The starting design is a 64-residue minibinder that lays its second helix against the regulator of nucleoside diphosphate kinase from Burkholderiales.

Target: MATSPSSTRVLTELDHIRISNLLKQPGMAFADELESVIDAAELISSYEVPSQLVTMNSQVRIADGKTGEERTLTLCYPQEADPNTGHVSVLSPVGTSLLGLSEGQLARWATPNGSEASAKILKVVFQPEESGDYLR

Starting design: SLIEEAEEALEKFLDAIESHIDFLEEAENDGSIDEDTVDLVSDAFSYRIKYYRVVFENALAKLQ

Folding the sequences together gives this model.
Amino acid sequence: MATSPSSTRVLTELDHIRISNLLKQPGMAFADELESVIDAAELISSYEVPSQLVTMNSQVRIADGKTGEERTLTLCYPQEADPNTGHVSVLSPVGTSLLGLSEGQLARWATPNGSEASAKILKVVFQPEESGDYLR
Amino acid sequence: SLIEEAEEALEKFLDAIESHIDFLEEAENDGSIDEDTVDLVSDAFSYRIKYYRVVFENALAKLQ
């Protein structure tokens, strides 16, 4: 599937380092979309993060692109992932599509059946950097 | 120890599989969950399984 033109992703230097280290482990070829995202991202300091940027461990409210149904997700590292509580791993397509976007932007990802899903980012409800938690 | 590390990794891998199965059973029994939501959540569980499989396989490699 050809990717749509996408906004430039913006990652904190810390998130970039941590995700790079995650992807260095043997056997991580299944996460090639995430590797592409972080390779193309612009990097910023954790102290200069705009409050509307989706960073690791951010909680976001999104609206489904087809139905408008709203849901709240927390973007997390794999160890904290629990889909039943809305904690979505950055390794998953939806998690990868949210990382580094901001409020008002559209996230797009491929579904298992080969179609495209999308969601609009309505609000970054919680961002660790805004609350001063740079260690998460 | 390396053996304890591998045992923890196996436990997490098996837990990931069980959680995915539990979700699929709940979705089958609860007809009110829409198909797109089932697909999204099921896909998220599958990536959790993929991750913990990697962790377990890497822990095993350290024992050899």
């Amino acid at each position: 599937m050809a990717t749509s033109p996408s906004s430039t992703r913006v990652l904190t230097e810390l998130d970039h380092i941590r995700i790079s280290n995650l992807l260095k482990q043997p056997g991580m070829a299944f996460a090639d979309e995430l590797e592409s995202v972080i390779d193309a991202a612009e990097l910023i300091s954790s102290y200069e993060v705009p409050s509307q940027l989706v960073t690791m461990n951010s909680q976001v409210r999104i609206a489904d692109g087809k139905t408008g149904e709203e849901r709240t997700l927390t973007l997390c590292y794999p160890q904290e992932a629990d889909p039943n509580t809305g904690h979505v791993s950055v390794l998953s397509p939806v998690g990868t599509s949210l990382l580094g976007l901001s409020e008002g932007q559209l996230a797009r990802w491929a579904t298992p059946n080969g179609s495209e899903a999308s969601a609009k980012i309505l609000k970054v409800v919680f961002q660790p950097e805004e609350s001063g938690d740079y260690l998460r | 120890s390396l053996i304890e590390e591998a045992e923890e990794a196996l436990e997490k891998f098996l837990d990931a599989i069980e959680s995915h199965i539990d979700f699929l059973e709940e979705a089958e029994n609860d007809g009110s969950i829409d198909e797109d939501t089932v697909d999204l959540v099921s896909d998220a569980f599958s990536y959790r399984i993929k991750y913990y499989r990697v962790v377990f396989e890497n822990a095993l490699a350290k024992l050899q």

The helix begins near the target's charged Glu69 and Arg71, crosses its Pro83 and Pro93, and reaches its Pro26–Phe30 loop. Every structure and binding outcome here is computed rather than measured. All mutations are in the binder, each design being made from the best so far.

Q: Leu40 touches target Val94 and Trp109; Asp43, target Pro112; Tyr47, target Phe30 and Leu91–Pro93; and Lys50, target Phe30. Is the L40D/D43T/Y47R/K50I design going to bind worse?

A: Yes, far worse by prediction, with no reliable pose. Putting charges against nonpolar surface is a plausible cause, though no single mutation can be blamed.

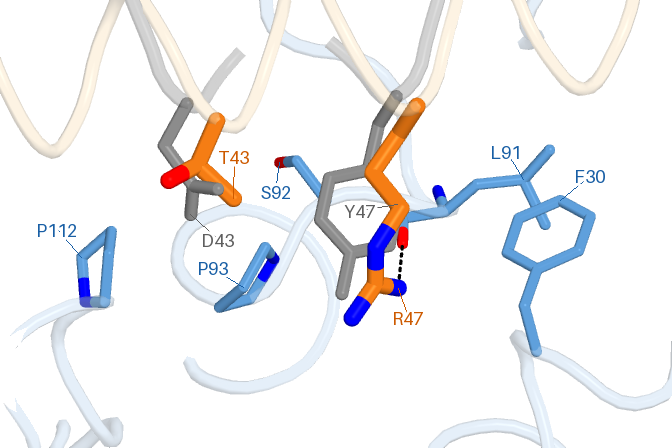
Y47R and D43T near target Phe30, Pro93 and Pro112, with old side chains gray, new ones orange and target residues blue. Each close-up shows one of several predicted models, with close polar atoms joined by dashes; the description keeps to bonds found in a majority of the models.

Q: Binder Lys50 rests on target Phe30. Does K50E raise binding?

A: It doesn't; predicted binding falls sharply, and the binder's placement becomes uncertain. Glutamate, shorter and negative, probably suits an aromatic ring less well than lysine does.

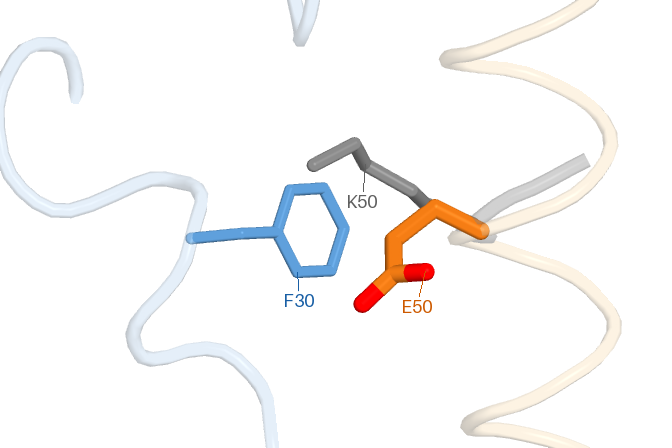
K50E beside target Phe30.

Q: Binder Tyr51 sits among target Leu22, Met28, Pro78 and Leu91 and hydrogen-bonds to target Gln79. True or false: Y51H would favor binding.

A: False; it is predicted to disfavor binding strongly, leaving no trustworthy pose. Histidine may be too small and polar for this mostly hydrophobic patch.

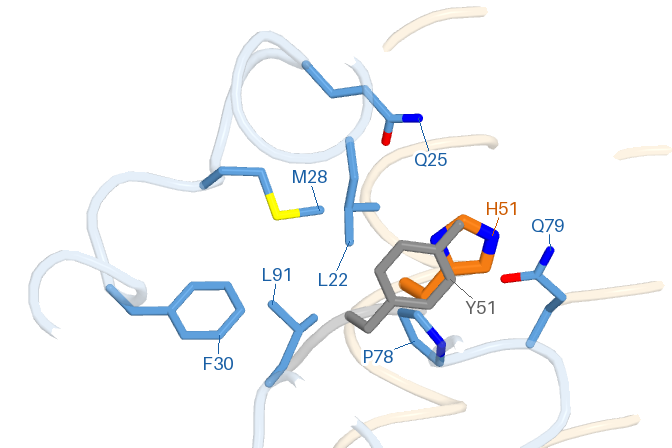
Y51H among target Leu22, Met28, Pro78, Gln79 and Leu91.

Q: Thr37 hydrogen-bonds to target Arg71, Ala44 and Phe45 touch target Pro83, and Val54 meets target Gly27 and Met28. True or false: T37Q/A44D/F45V/V54L makes a weaker binder.

A: True, much weaker as modelled. Without a dependable pose the cause is unresolved, although aspartate against a proline ring could be costly.

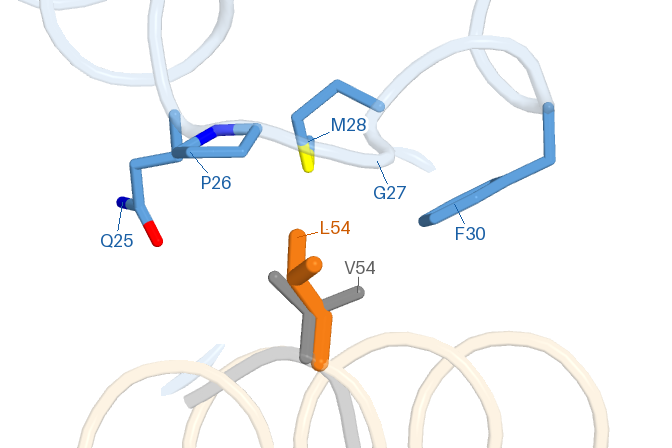
V54L beside target Gly27, Met28 and Phe30.

Q: Binder Arg48 touches target Ala81 and hydrogen-bonds to its backbone. Would one anticipate R48H to bind less well?

A: No; far better binding is predicted, and R48H is carried forward. His48 still touches target Ala81 without the hydrogen bond, while binder Tyr51 loses its packing against target Gln79. These contacts do not explain the gain.

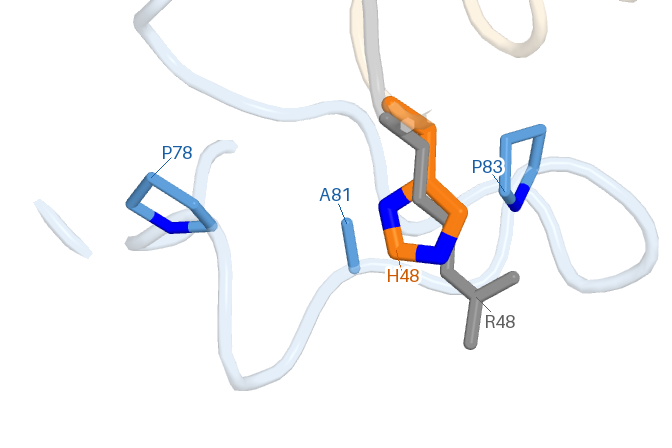
R48H near target Pro78, Ala81 and Pro83.

Q: Asp36 now lies near like-charged target Asp64, Leu40 against target Arg71, Tyr51 in its hydrophobic patch, and Val54 on target Gly27, Met28 and Phe30. Is D36A/L40M/Y51L/V54L going to bind worse?

A: Yes, the prediction is far worse, and the binder cannot be placed reliably. Losing the ring at position 51 may outweigh any relief of charge repulsion.

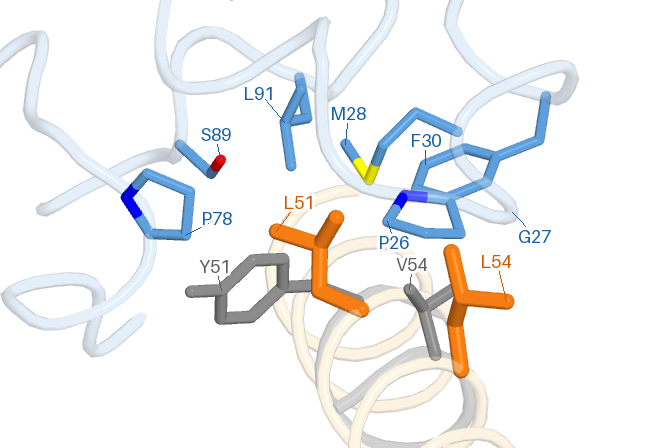
Y51L and V54L, overlaid on the earlier pose, near target Met28, Phe30 and Leu91.

Q: Binder Tyr47 lies across target Phe30, Leu91, Ser92 and Pro93. Say whether Y47Q raises binding.

A: It doesn't; it greatly lowers computed binding, and no convincing pose emerges. Glutamine can form hydrogen bonds but lacks the broad ring this surface seems to prefer.

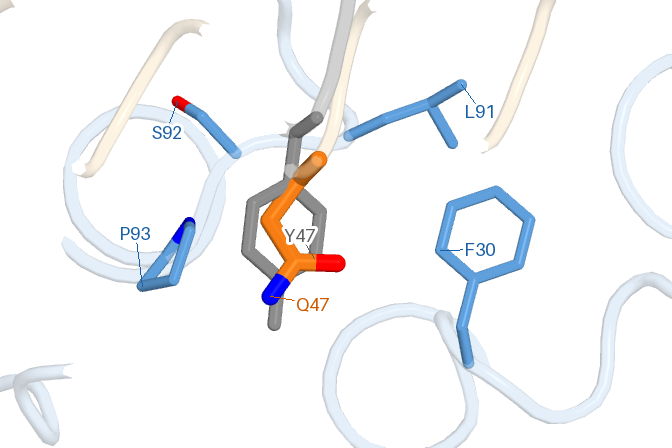
Y47Q beside target Phe30 and Leu91–Pro93.

Q: True or false: K50R, replacing the lysine against target Phe30, would favor binding.

A: False; predicted binding is about unchanged, so Lys50 stays. Arg50 touches the same ring, suggesting that either long, positive side chain serves.

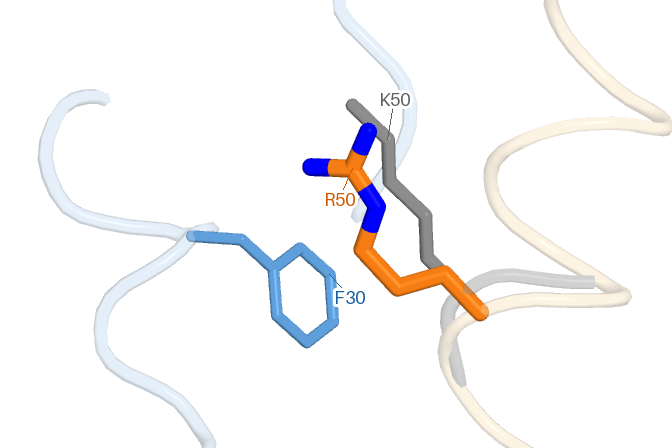
K50R beside target Phe30.

Q: Binder Phe45 leans on target Pro83 and Asn84. True or false: F45H makes a weaker binder.

A: False, it is predicted to be stronger, and F45H joins R48H. His45 keeps the proline contact and hydrogen-bonds to target Asn84, as binder Ser19 now also does. A ring with polar atoms likely matches this partly polar loop better.

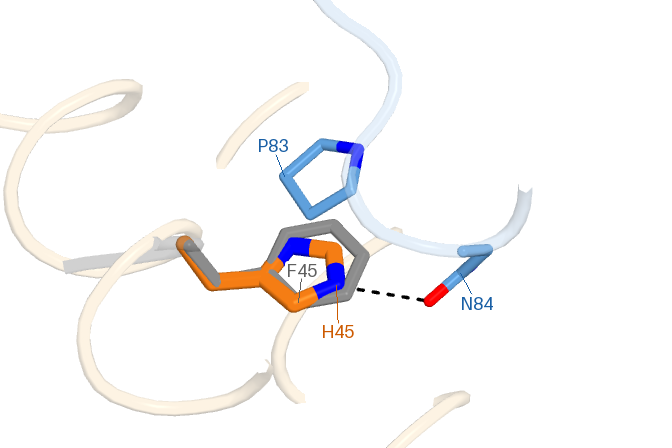
F45H beside target Pro83 and Asn84.

Q: Leu40 meets target Arg71, Ala44 meets target Pro83, Tyr51 occupies its patch, and Tyr52 grazes target Pro78 and Gln79. Would one anticipate L40I/A44L/Y51T/Y52R to bind less well than the best design so far?

A: Yes, much weaker binding is expected, with no clear bound arrangement. Threonine may leave the patch underfilled, though the other mutations could contribute.

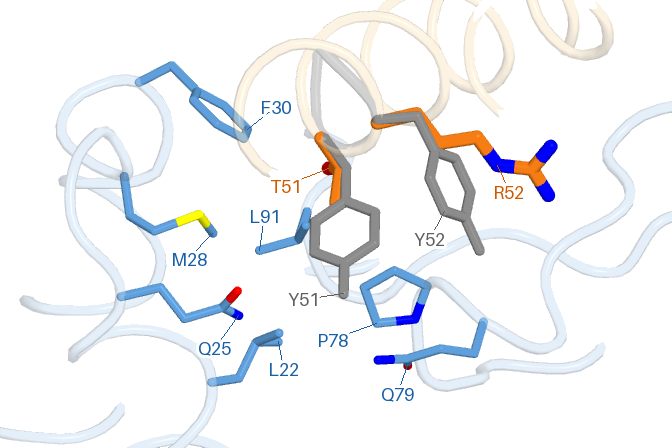
Y51T and Y52R, overlaid on the earlier pose, near target Leu22, Pro78 and Gln79.

Q: Is Y47M, replacing the tyrosine on target Phe30 and Leu91–Pro93, going to bind worse?

A: Yes, far worse as computed. Met47 reaches target Phe30, Leu91 and Ser92, but both it and binder Asp43 lose contact with target Pro93. Hydrophobicity alone seems insufficient; aromatic rings often stack well on proline.

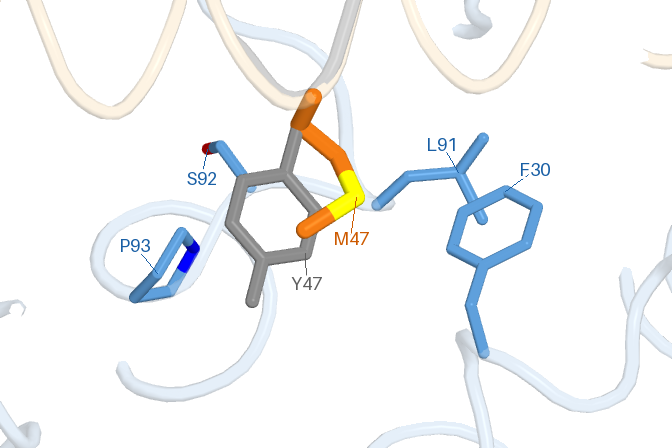
Y47M beside target Phe30 and Leu91–Pro93.

Q: Asp34 forms a salt bridge with target Arg71 near target Glu69, Asp43 touches target Pro93 and Pro112, Tyr51 covers its patch, and Asn58 hydrogen-bonds to the backbone of target Pro26. Does D34N/D43S/Y51R/N58S raise binding?

A: It doesn't; predicted binding drops steeply, and the pose is too uncertain to interpret. Arginine's charge in the hydrophobic patch is one possible cause.

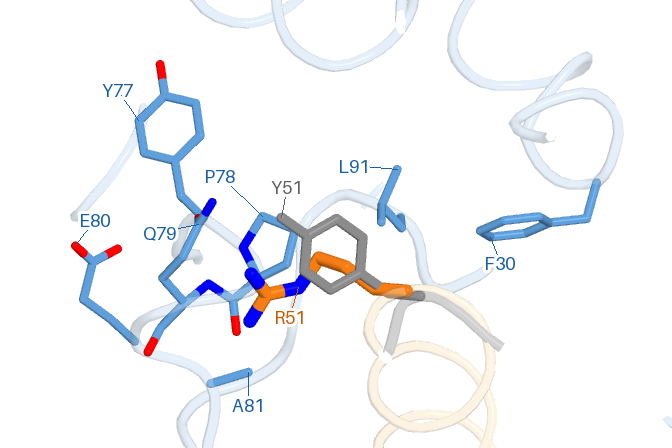
Y51R, overlaid on the earlier pose, near target Pro78, Gln79 and Leu91.

Q: Binder Asp34, Asp43 and Tyr51 sit as just described, and His48 touches target Ala81. True or false: D34S/D43L/H48R/Y51W would favor binding.

A: True; predicted binding improves, and all four are carried forward. Ser34 gives up the salt bridge and hydrogen-bonds to target Glu69, as does binder Thr37, though binder Asp36 now lies near that negative charge. Leu43 touches target Pro93 and Pro112, and Arg48 regains its backbone hydrogen bond. Trp51 keeps the hydrophobic contacts, adds target Gln25 and loses the bond to target Gln79.

Better nonpolar packing may help, but no mutation can be credited alone. Histidine earlier outperformed arginine at position 48, so the gain may come despite that reversal.

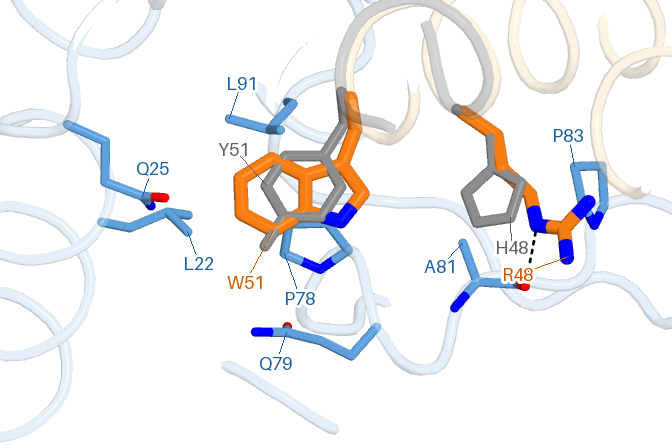
Y51W and H48R near target Leu22, Gln25, Pro78 and Ala81.

Q: Binder Trp51 spans target Leu22, Gln25, Met28, Pro78 and Leu91. True or false: W51I makes a weaker binder.

A: True, far weaker by prediction. Ile51 touches target Phe30, Pro78 and Leu91 but misses target Leu22, Gln25 and Met28, apparently being too short to bridge the patch.

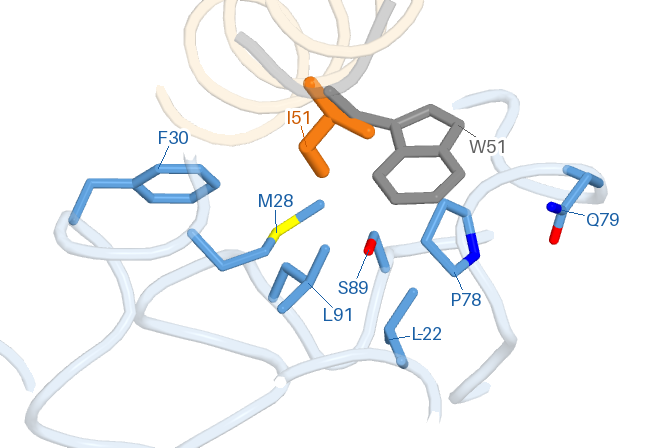
W51I among target Leu22, Met28, Phe30, Pro78 and Leu91.

Q: Leu43 touches target Pro93 and Pro112; Ala44, target Pro83; Tyr47, target Phe30, Ser92 and Pro93; and Lys50, target Phe30. Would one anticipate L43F/A44L/Y47Q/K50L to bind less well?

A: Yes, far weaker binding is predicted. Phe43 adds target Val94, Leu44 adds target Val88 and Val94, and Leu50 keeps target Phe30. However, Gln47 loses that ring and binder Trp51 loses target Gln25. Y47Q, damaging alone, is a likely contributor.

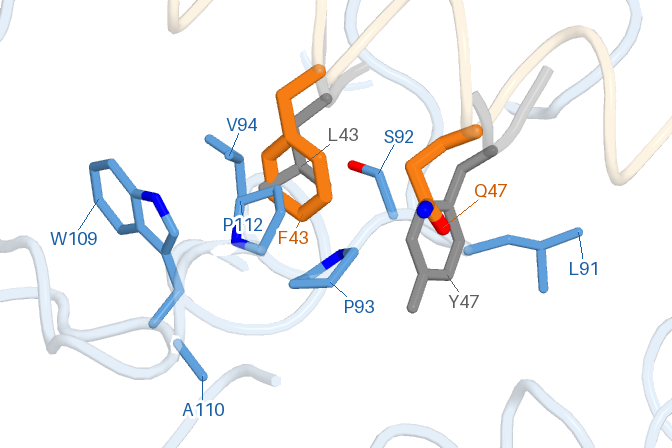
L43F and Y47Q near target Ser92, Pro93, Val94 and Pro112.

Q: Binder Leu40 rests against target Arg71. Is L40M going to bind worse?

A: No, about equally as modelled, so Leu40 stays. Met40 touches target Arg71, Leu73 and Val94, but the wider contact brings no evident benefit.

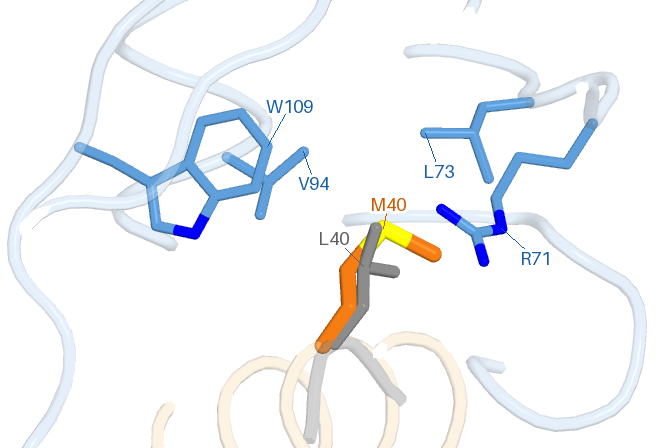
L40M near target Arg71, Leu73, Val94 and Trp109.

The best design overall carries D34S, D43L, F45H and Y51W. It has a confidently modelled interface and is predicted to bind far better than the start.

Final design: SLIEEAEEALEKFLDAIESHIDFLEEAENDGSISEDTVDLVSLAHSYRIKWYRVVFENALAKLQ

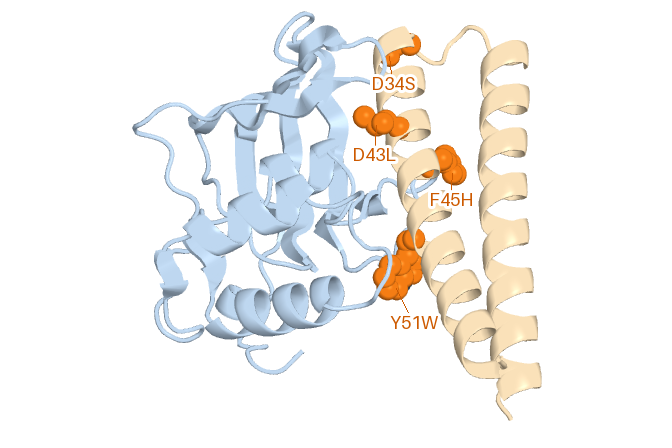
The final complex, target pale blue and binder pale orange, with side chains that differ from the start as orange spheres.

The predictions favor a helix anchored by large aromatics: tyrosine at 47, against target Phe30 and Pro93, and tryptophan or tyrosine at 51, reaching from target Leu22 to Leu91. They favor histidine at 45, beside target Asn84, and lysine or arginine at 50. Histidine is preferred at 48 when changed alone, although the best design has arginine. Binder Ser34 and Leu43 have support only in combination, and position 40 accepts leucine or methionine. The predictions argue against glutamate at 50 and against smaller or nonaromatic side chains at 47 and 51, even with extra contacts elsewhere.